# Tuning a nanobody against a tripeptidyl-peptidase II Ig-like domain protein

The starting design is a 123-residue nanobody that rests all three CDR loops on the strands and loops of its target, the tripeptidyl-peptidase II first Ig-like domain-containing protein of Panagrolaimus sp. JU765.

Target sequence: SAFNLCKHLESIPAELAAIQISVADGKNGESKGIYLREPWETRKFRDFLINVGAKFKHLSSHDAKLNFERKILLNVTDDGENFIQCPEYFKLSPGANSFTVRVDPTKLEKGIVHFREIYGIDVDNLKIGPVFRIPVTVMVPQEVENHTDYILDRRLLLEPAVPDHFFVKVPAGASYATLKLRNCDKNHVAKVVIHII

Starting nanobody: QVQLQESGGGLVQAGDSLRLSCAASGRPIVPLQMGWFRQAPGKEREFVAASFFNTQYADSVKGRFTISRNNAKNTVYLQMNSLKPEDTAVYYCVARPRFRYDLSKFPEKYDYWGQGTQVTVSS

Folding the sequences together gives this model.
Amino acid sequence: SAFNLCKHLESIPAELAAIQISVADGKNGESKGIYLREPWETRKFRDFLINVGAKFKHLSSHDAKLNFERKILLNVTDDGENFIQCPEYFKLSPGANSFTVRVDPTKLEKGIVHFREIYGIDVDNLKIGPVFRIPVTVMVPQEVENHTDYILDRRLLLEPAVPDHFFVKVPAGASYATLKLRNCDKNHVAKVVIHII
Amino acid sequence: QVQLQESGGGLVQAGDSLRLSCAASGRPIVPLQMGWFRQAPGKEREFVAASFFNTQYADSVKGRFTISRNNAKNTVYLQMNSLKPEDTAVYYCVARPRFRYDLSKFPEKYDYWGQGTQVTVSS
Repeated sequence: SAFNLCKHLESIPAELAAIQISVADGKNGESKGIYLREPWETRKFRDFLINVGAKFKHLSSHDAKLNFERKILLNVTDDGENFIQCPEYFKLSPGANSFTVRVDPTKLEKGIVHFREIYGIDVDNLKIGPVFRIPVTVMVPQEVENHTDYILDRRLLLEPAVPDHFFVKVPAGASYATLKLRNCDKNHVAKVVIHII
Repeated sequence: QVQLQESGGGLVQAGDSLRLSCAASGRPIVPLQMGWFRQAPGKEREFVAASFFNTQYADSVKGRFTISRNNAKNTVYLQMNSLKPEDTAVYYCVARPRFRYDLSKFPEKYDYWGQGTQVTVSS
């Protein structure tokens, strides 16, 4: 419910009403994360400028705003493939705050989504948890190539209500594709919904 | 690099308490997810507890063990209450540079380990 969502909200320093995140190459100023979704976006590394704004509570004193400063640890989740580079720390102050994140998708496994989060953590108040999160989503399309006769063969274990997403780069000149499905579990009948976008 | 030194192990009776300490040197523990693993004779190493911005516990110790950290002293603690014979193991302090939500898996390649301290719980 909505009240349970309030308990799930990010912790923030007591002086602030919000911490606002925007990505400089972001679309519409509402981008709160890094998203590489187009095939041409995964051919080389890309740098993103992350703007971090401190929004003070309505009744905050002038002195509280002037003296506000926090050392923020930037910690990337997951010990898998390390495709994200960011500073270890940055300083959050009332003025303009930014840092650069490098995303290098060039060696990532193709056809799947790669997801990470960059956590901002107040080093002097670890117990309140992350004060912001930056999701990083990279979709690396699988190419179909002439040396495989433009055939992709995948074996999947599907779970109810857990979709499998697979991304393919359409070869130049292709006008159609054939999808063949086979149920390898003869002891069970399943209904599968297929979306092609 | 970080070096980890455990202390506080020993022989106790069932129902007793022990407090393990892990002193870190070489770098501050503030940016590290700190934790404890244990290995009983003839068994694989298993996760016990971890501390970062949150705390996590294995189901087998939840409610009995408490992990805490003192960043100023660069030290992590494991308070073990209501000890049982099945808690007998070598306890290892572990430090992780990158945060991980699911600690039920074996430690990653770049984790730092202490030498371990023996805890023996007799009936």

Numbering is sequential along each chain, not by an antibody scheme. In CDR1, R27 forms a salt bridge with target E88, while V30 and P31 touch target V123 and L73. CDR2's F52 and F53 cover a largely hydrophobic patch around target I121, and CDR3 hydrogen-bonds to target N75, D78, N82 and Y119.

All structures and outcomes here are computed, with no experimental confirmation. Each variant applies swaps to the incumbent, the best nanobody so far.

## Variant 1: F53L and Y110N

F53 packs against target Y119, I121, G129 and P130; Y110, in CDR3, has no steady contact. Is this variant a predicted downgrade?

Result: Yes, a large one. No reliable binding pose emerges, and the two swaps' effects cannot be separated.

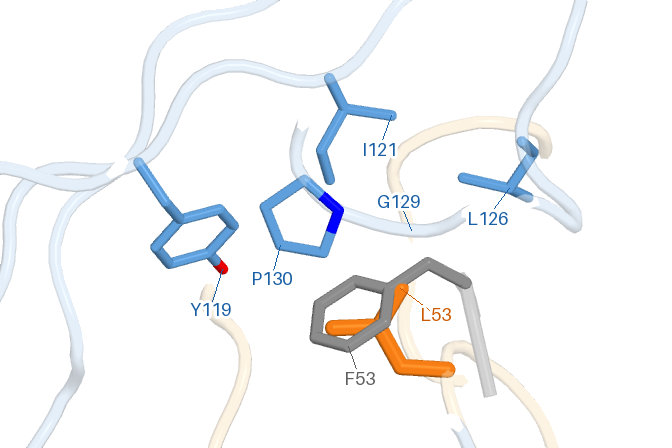
F53L near target Y119, I121 and P130, with the old side chain gray, the new one orange and target residues blue. Only one of the repeated predictions is pictured each time, with dashes for its possible hydrogen bonds; the text goes by what most predictions agree on, which may be fewer bonds.

## Variant 2: P31I

P31 rests against target L73, a strand residue. Is isoleucine here worth pursuing for binding?

Result: No, it is predicted to bind worse, and the pose becomes uncertain. Isoleucine is hydrophobic too, so proline's compact, backbone-restraining ring may be what matters.

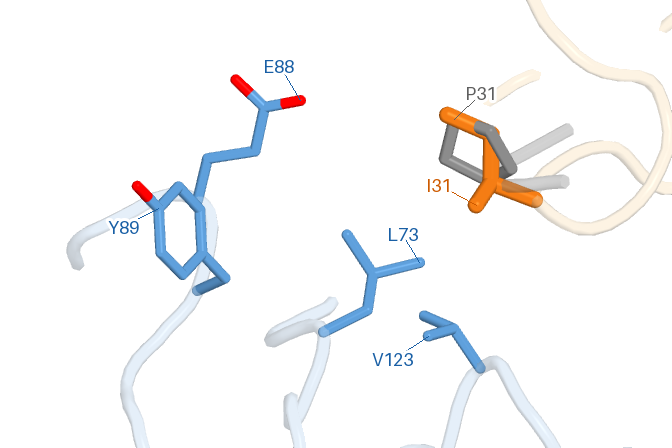
P31I near target L73, E88 and V123.

## Variant 3: R96W

R96, in CDR3, has no lasting contact. Would you expect tryptophan to destabilise the complex?

Result: No, predicted stability stays about the same. Tryptophan finds no steady partner either, which may explain the indifference. The incumbent stays.

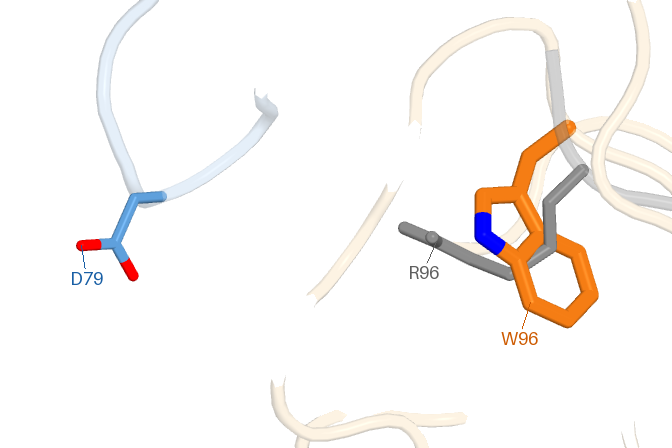
R96W near target D79.

## Variant 4: Y101A and E108P

In CDR3, Y101 packs against and hydrogen-bonds to target Y119, while E108 has no steady partner. Does this variant retain, exceed or fall short of the incumbent's predicted binding?

Result: It exceeds it, and both swaps carry forward. Neither new residue holds onto the target, but binder R98 gains a salt bridge with target D78. The smaller alanine or stiffer proline may help CDR3 settle; neither is tested alone.

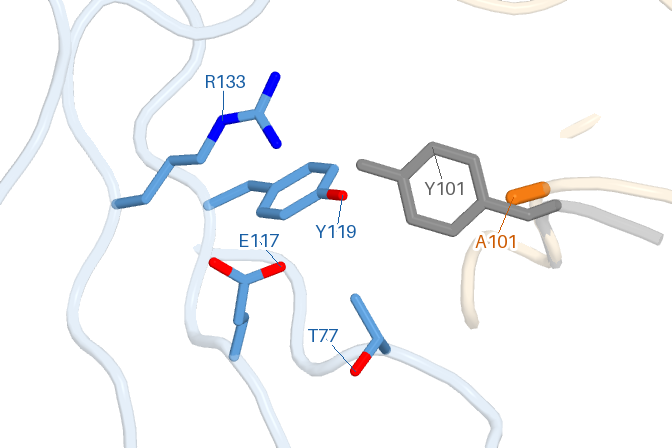
Y101A near target T77, E117 and Y119.

## Variant 5: F52Y

F52 now lies against target L73, N75 and I121. Should tyrosine be considered a downgrade?

Result: Yes, a large predicted downgrade, with no dependable pose. The only addition is a hydroxyl, which is probably costly to fit or bury on this mostly nonpolar strand surface.

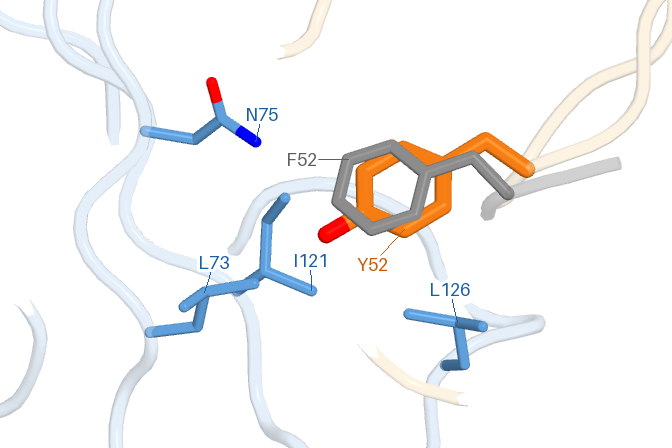
F52Y near target L73, N75 and I121.

## Variant 6: V30W and F53I

V30 touches target V123; F53 covers target Y119, I121, L126, G129 and P130. Is this pair worth pursuing?

Result: No, predicted binding is far worse, and the pose is unresolved. Tryptophan may be too bulky, or isoleucine's branch near the backbone may fit poorly.

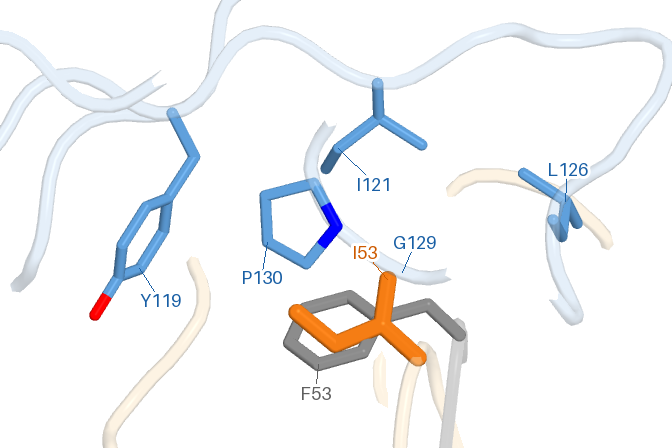
F53I near target Y119, I121, L126 and P130.

## Variant 7: P31M and F53K

P31 contacts target L73 and E88, and F53 sits on the patch around target I121. Would you expect these swaps to destabilise the complex?

Result: Yes, severely, in the prediction. No convincing pose forms. Losing proline's rigidity and putting a charge on a hydrophobic surface are both plausible causes.

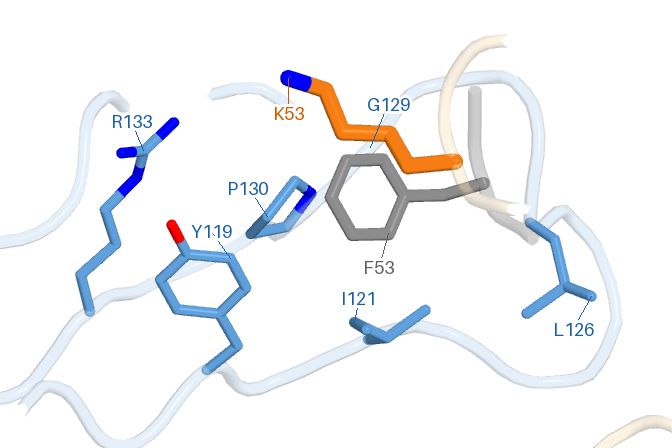
F53K, laid onto the earlier design's pose, near target Y119, I121 and P130.

## Variant 8: R98M

R98 packs against target loop residues D78 and N82 and strand residue V76. It hydrogen-bonds to the target's T77 backbone and pairs with D78, despite the like charge of target R116 nearby. Does methionine retain, exceed or fall short of the incumbent's binding?

Result: Its predicted binding falls far short, without a trustworthy pose. Methionine is long but uncharged, suggesting that arginine's salt bridge and hydrogen bonding anchor CDR3.

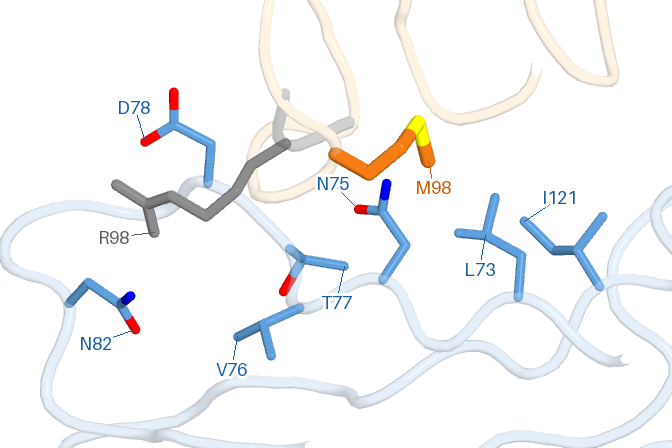
R98M, laid onto the earlier design's pose, near target V76, T77, D78 and N82.

## Variant 9: P31W and R98N

P31 meets target L73 and E88, while R98 grips the target's D78 loop. Is this variant a predicted downgrade?

Result: Yes, a large one, with no reliable pose. Asparagine lacks arginine's reach and charge, and tryptophan is much bulkier than proline; either could be responsible.

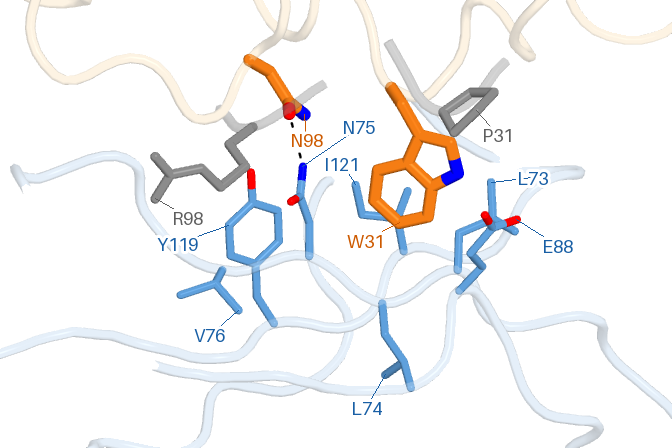
R98N and P31W near target L73, N75, V76 and E88.

## Variant 10: V30L

V30 packs against V123, in a target loop. Is leucine worth pursuing?

Result: Yes, it is predicted to bind better, and V30L joins the incumbent. The partner is still target V123, so the contacts leave the gain unexplained, though leucine's extra reach may give a snugger fit.

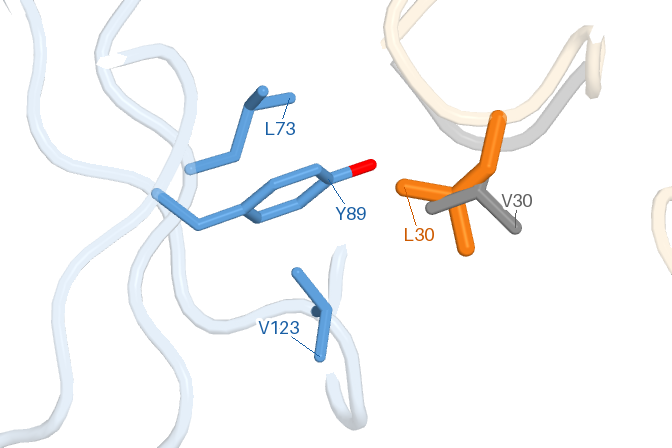
V30L near target L73, Y89 and V123.

## Variant 11: F53A and P97G

F53 covers the target's I121 patch, and the backbone of CDR3's P97 hydrogen-bonds to target N75. Would you expect this pair to destabilise the complex?

Result: Yes, the modelled complex is greatly destabilised, and its pose is uncertain. Alanine may leave the patch bare, and glycine may loosen CDR3.

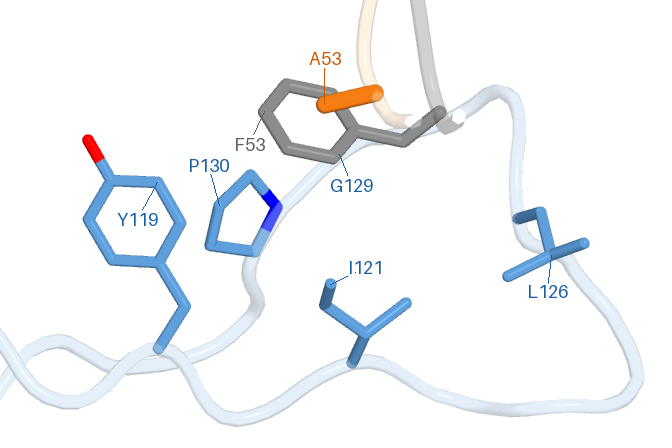
F53A, laid onto the earlier design's pose, near target Y119, I121 and P130.

## Variant 12: F99L

F99, in CDR3, packs against target Y119, and its backbone hydrogen-bonds to target N75 and the D78 backbone. Does leucine retain, exceed or fall short of the incumbent's binding?

Result: It is predicted to fall far short, with no settled pose. Leucine could make the same backbone bonds, so the aromatic ring against Y119 probably helps hold them in place.

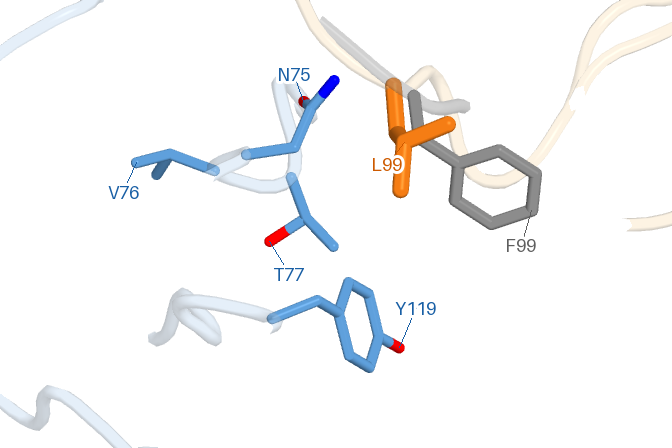
F99L near target N75, T77 and Y119.

## Variant 13: N54K and A101R

Neither N54, in CDR2, nor A101 touches the target consistently. Is this variant a predicted downgrade?

Result: No, essentially a lateral move, and the incumbent stays. K54 remains unengaged, while R101 forms salt bridges with target D79 and E117 and a hydrogen bond with Y119. The cost of desolvating and ordering arginine may offset these gains.

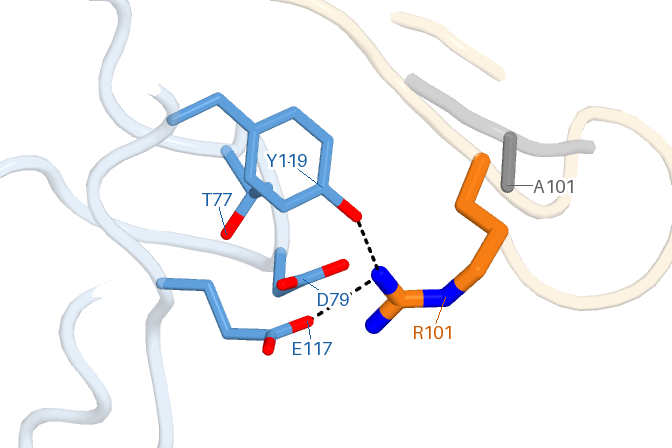
A101R near target D79, E117 and Y119.

## Variant 14: L30I and Y110N

L30 rests on target V123, and Y110 now grazes target E81. Is this pair worth pursuing?

Result: No, predicted binding is worse. I30 still touches V123, while N110 has no steady contact. Isoleucine's shape could be the cause, but Y110N also features in variant 1, hinting that the tyrosine supports CDR3.

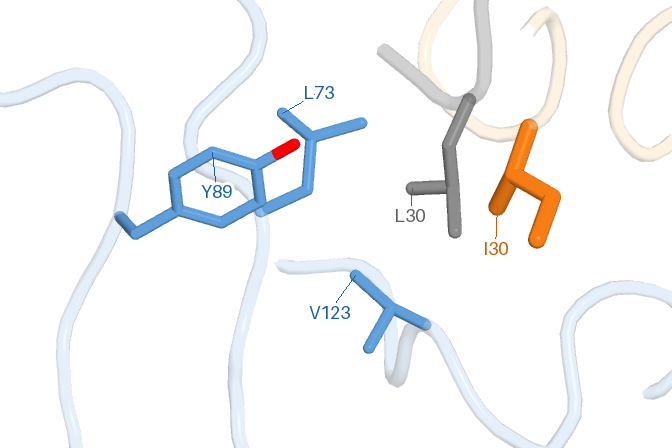
L30I near target L73, Y89 and V123.

## Variant 15: R96P and F99V

R96 now forms a salt bridge with target D78; F99 engages target N75, D78 and Y119. Would you expect these swaps to destabilise the complex?

Result: Yes, the predicted loss is large, and no credible pose remains. Valine lacks the ring, as leucine does, while proline removes a charge and may distort CDR3.

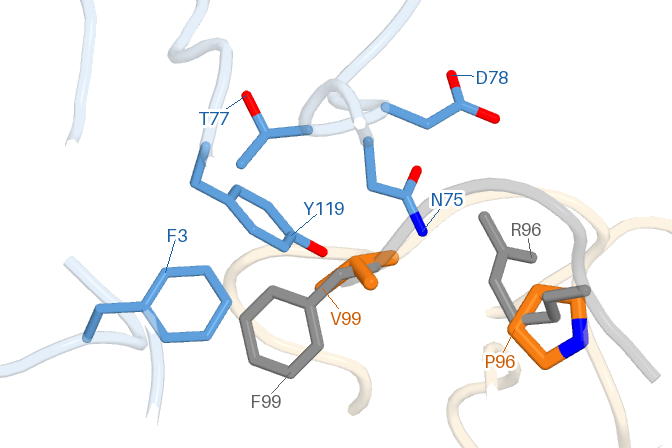
F99V and R96P near target N75, D78 and Y119.

## Variant 16: P97A and F99Q

Both old residues bond to target N75 through their backbones, and F99 also engages target D78 and Y119. Does this variant retain, exceed or fall short of the incumbent's binding?

Result: It falls far short in the prediction, with the pose unresolved. Losing the aromatic ring may suffice, so alanine's share is unknown.

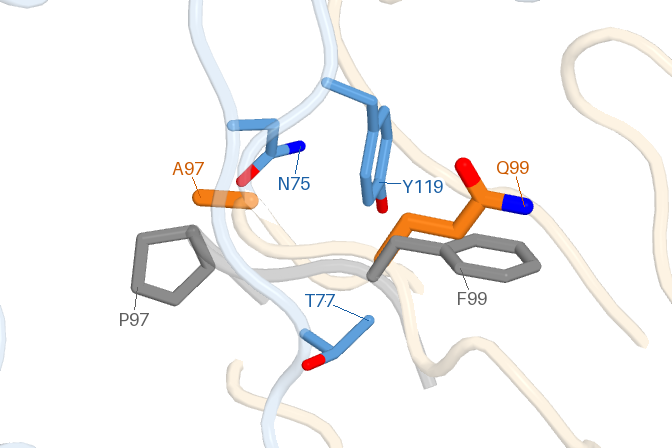
F99Q and P97A near target N75, T77 and Y119.

## Variant 17: F53L and R96K

F53 packs against target Y119, I121, G129 and P130, and R96 pairs with target D78. Is this variant a predicted downgrade?

Result: No, an upgrade, and both swaps are kept. L53 touches target I121 and P130, and K96 preserves the salt bridge. Elsewhere, binder L30 reaches L126 in a target helix, P31's backbone bonds to target N75, and binder F106 meets target D79.

The nanobody may be seating slightly differently, though neither swap can be credited alone. Variant 1's loss with the same F53L probably reflects Y110N or the earlier background.

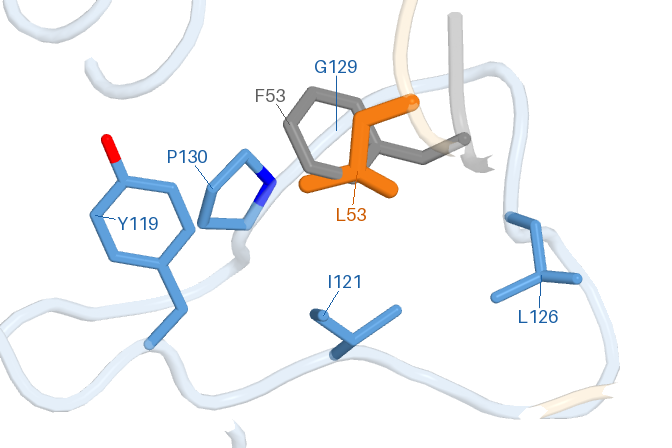
F53L near target Y119, I121, L126 and P130.

## What the target wants

The best design overall is variant 17, carrying V30L, F53L, R96K, Y101A and E108P. It has a confidently modelled interface and is predicted to bind far better than the start.

Final nanobody: QVQLQESGGGLVQAGDSLRLSCAASGRPILPLQMGWFRQAPGKEREFVAASFLNTQYADSVKGRFTISRNNAKNTVYLQMNSLKPEDTAVYYCVAKPRFRADLSKFPPKYDYWGQGTQVTVSS

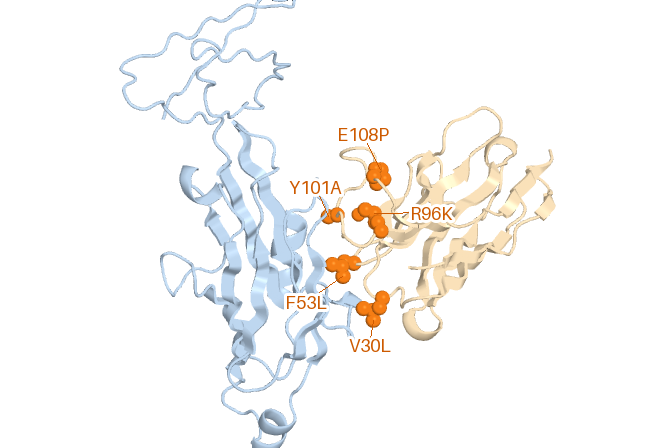
The final complex, with the target pale blue, the binder pale orange and side chains that differ from the start as orange spheres.

On the target's hydrophobic surface (L73, I121, V123, L126 and P130), the predictions favor closely fitted nonpolar binder residues: leucine at 30, proline at 31, phenylalanine at 52, and leucine or phenylalanine at 53.

At the target's acidic D78 loop, they favor positive charge, above all binder R98, joined in the final model by K96 and R100. Binder F99 supplies an aromatic ring against target Y119, and the backbones of P31, P97 and F99 bond to target N75. Alanine suffices at binder position 101.

The predictions argue against a hydroxyl at binder position 52, an uncharged residue at 98, a non-aromatic one at 99, and replacing P31. On weaker evidence from paired swaps, they also discourage tryptophan at 30, a tiny or charged residue at 53, and losing P97 or Y110.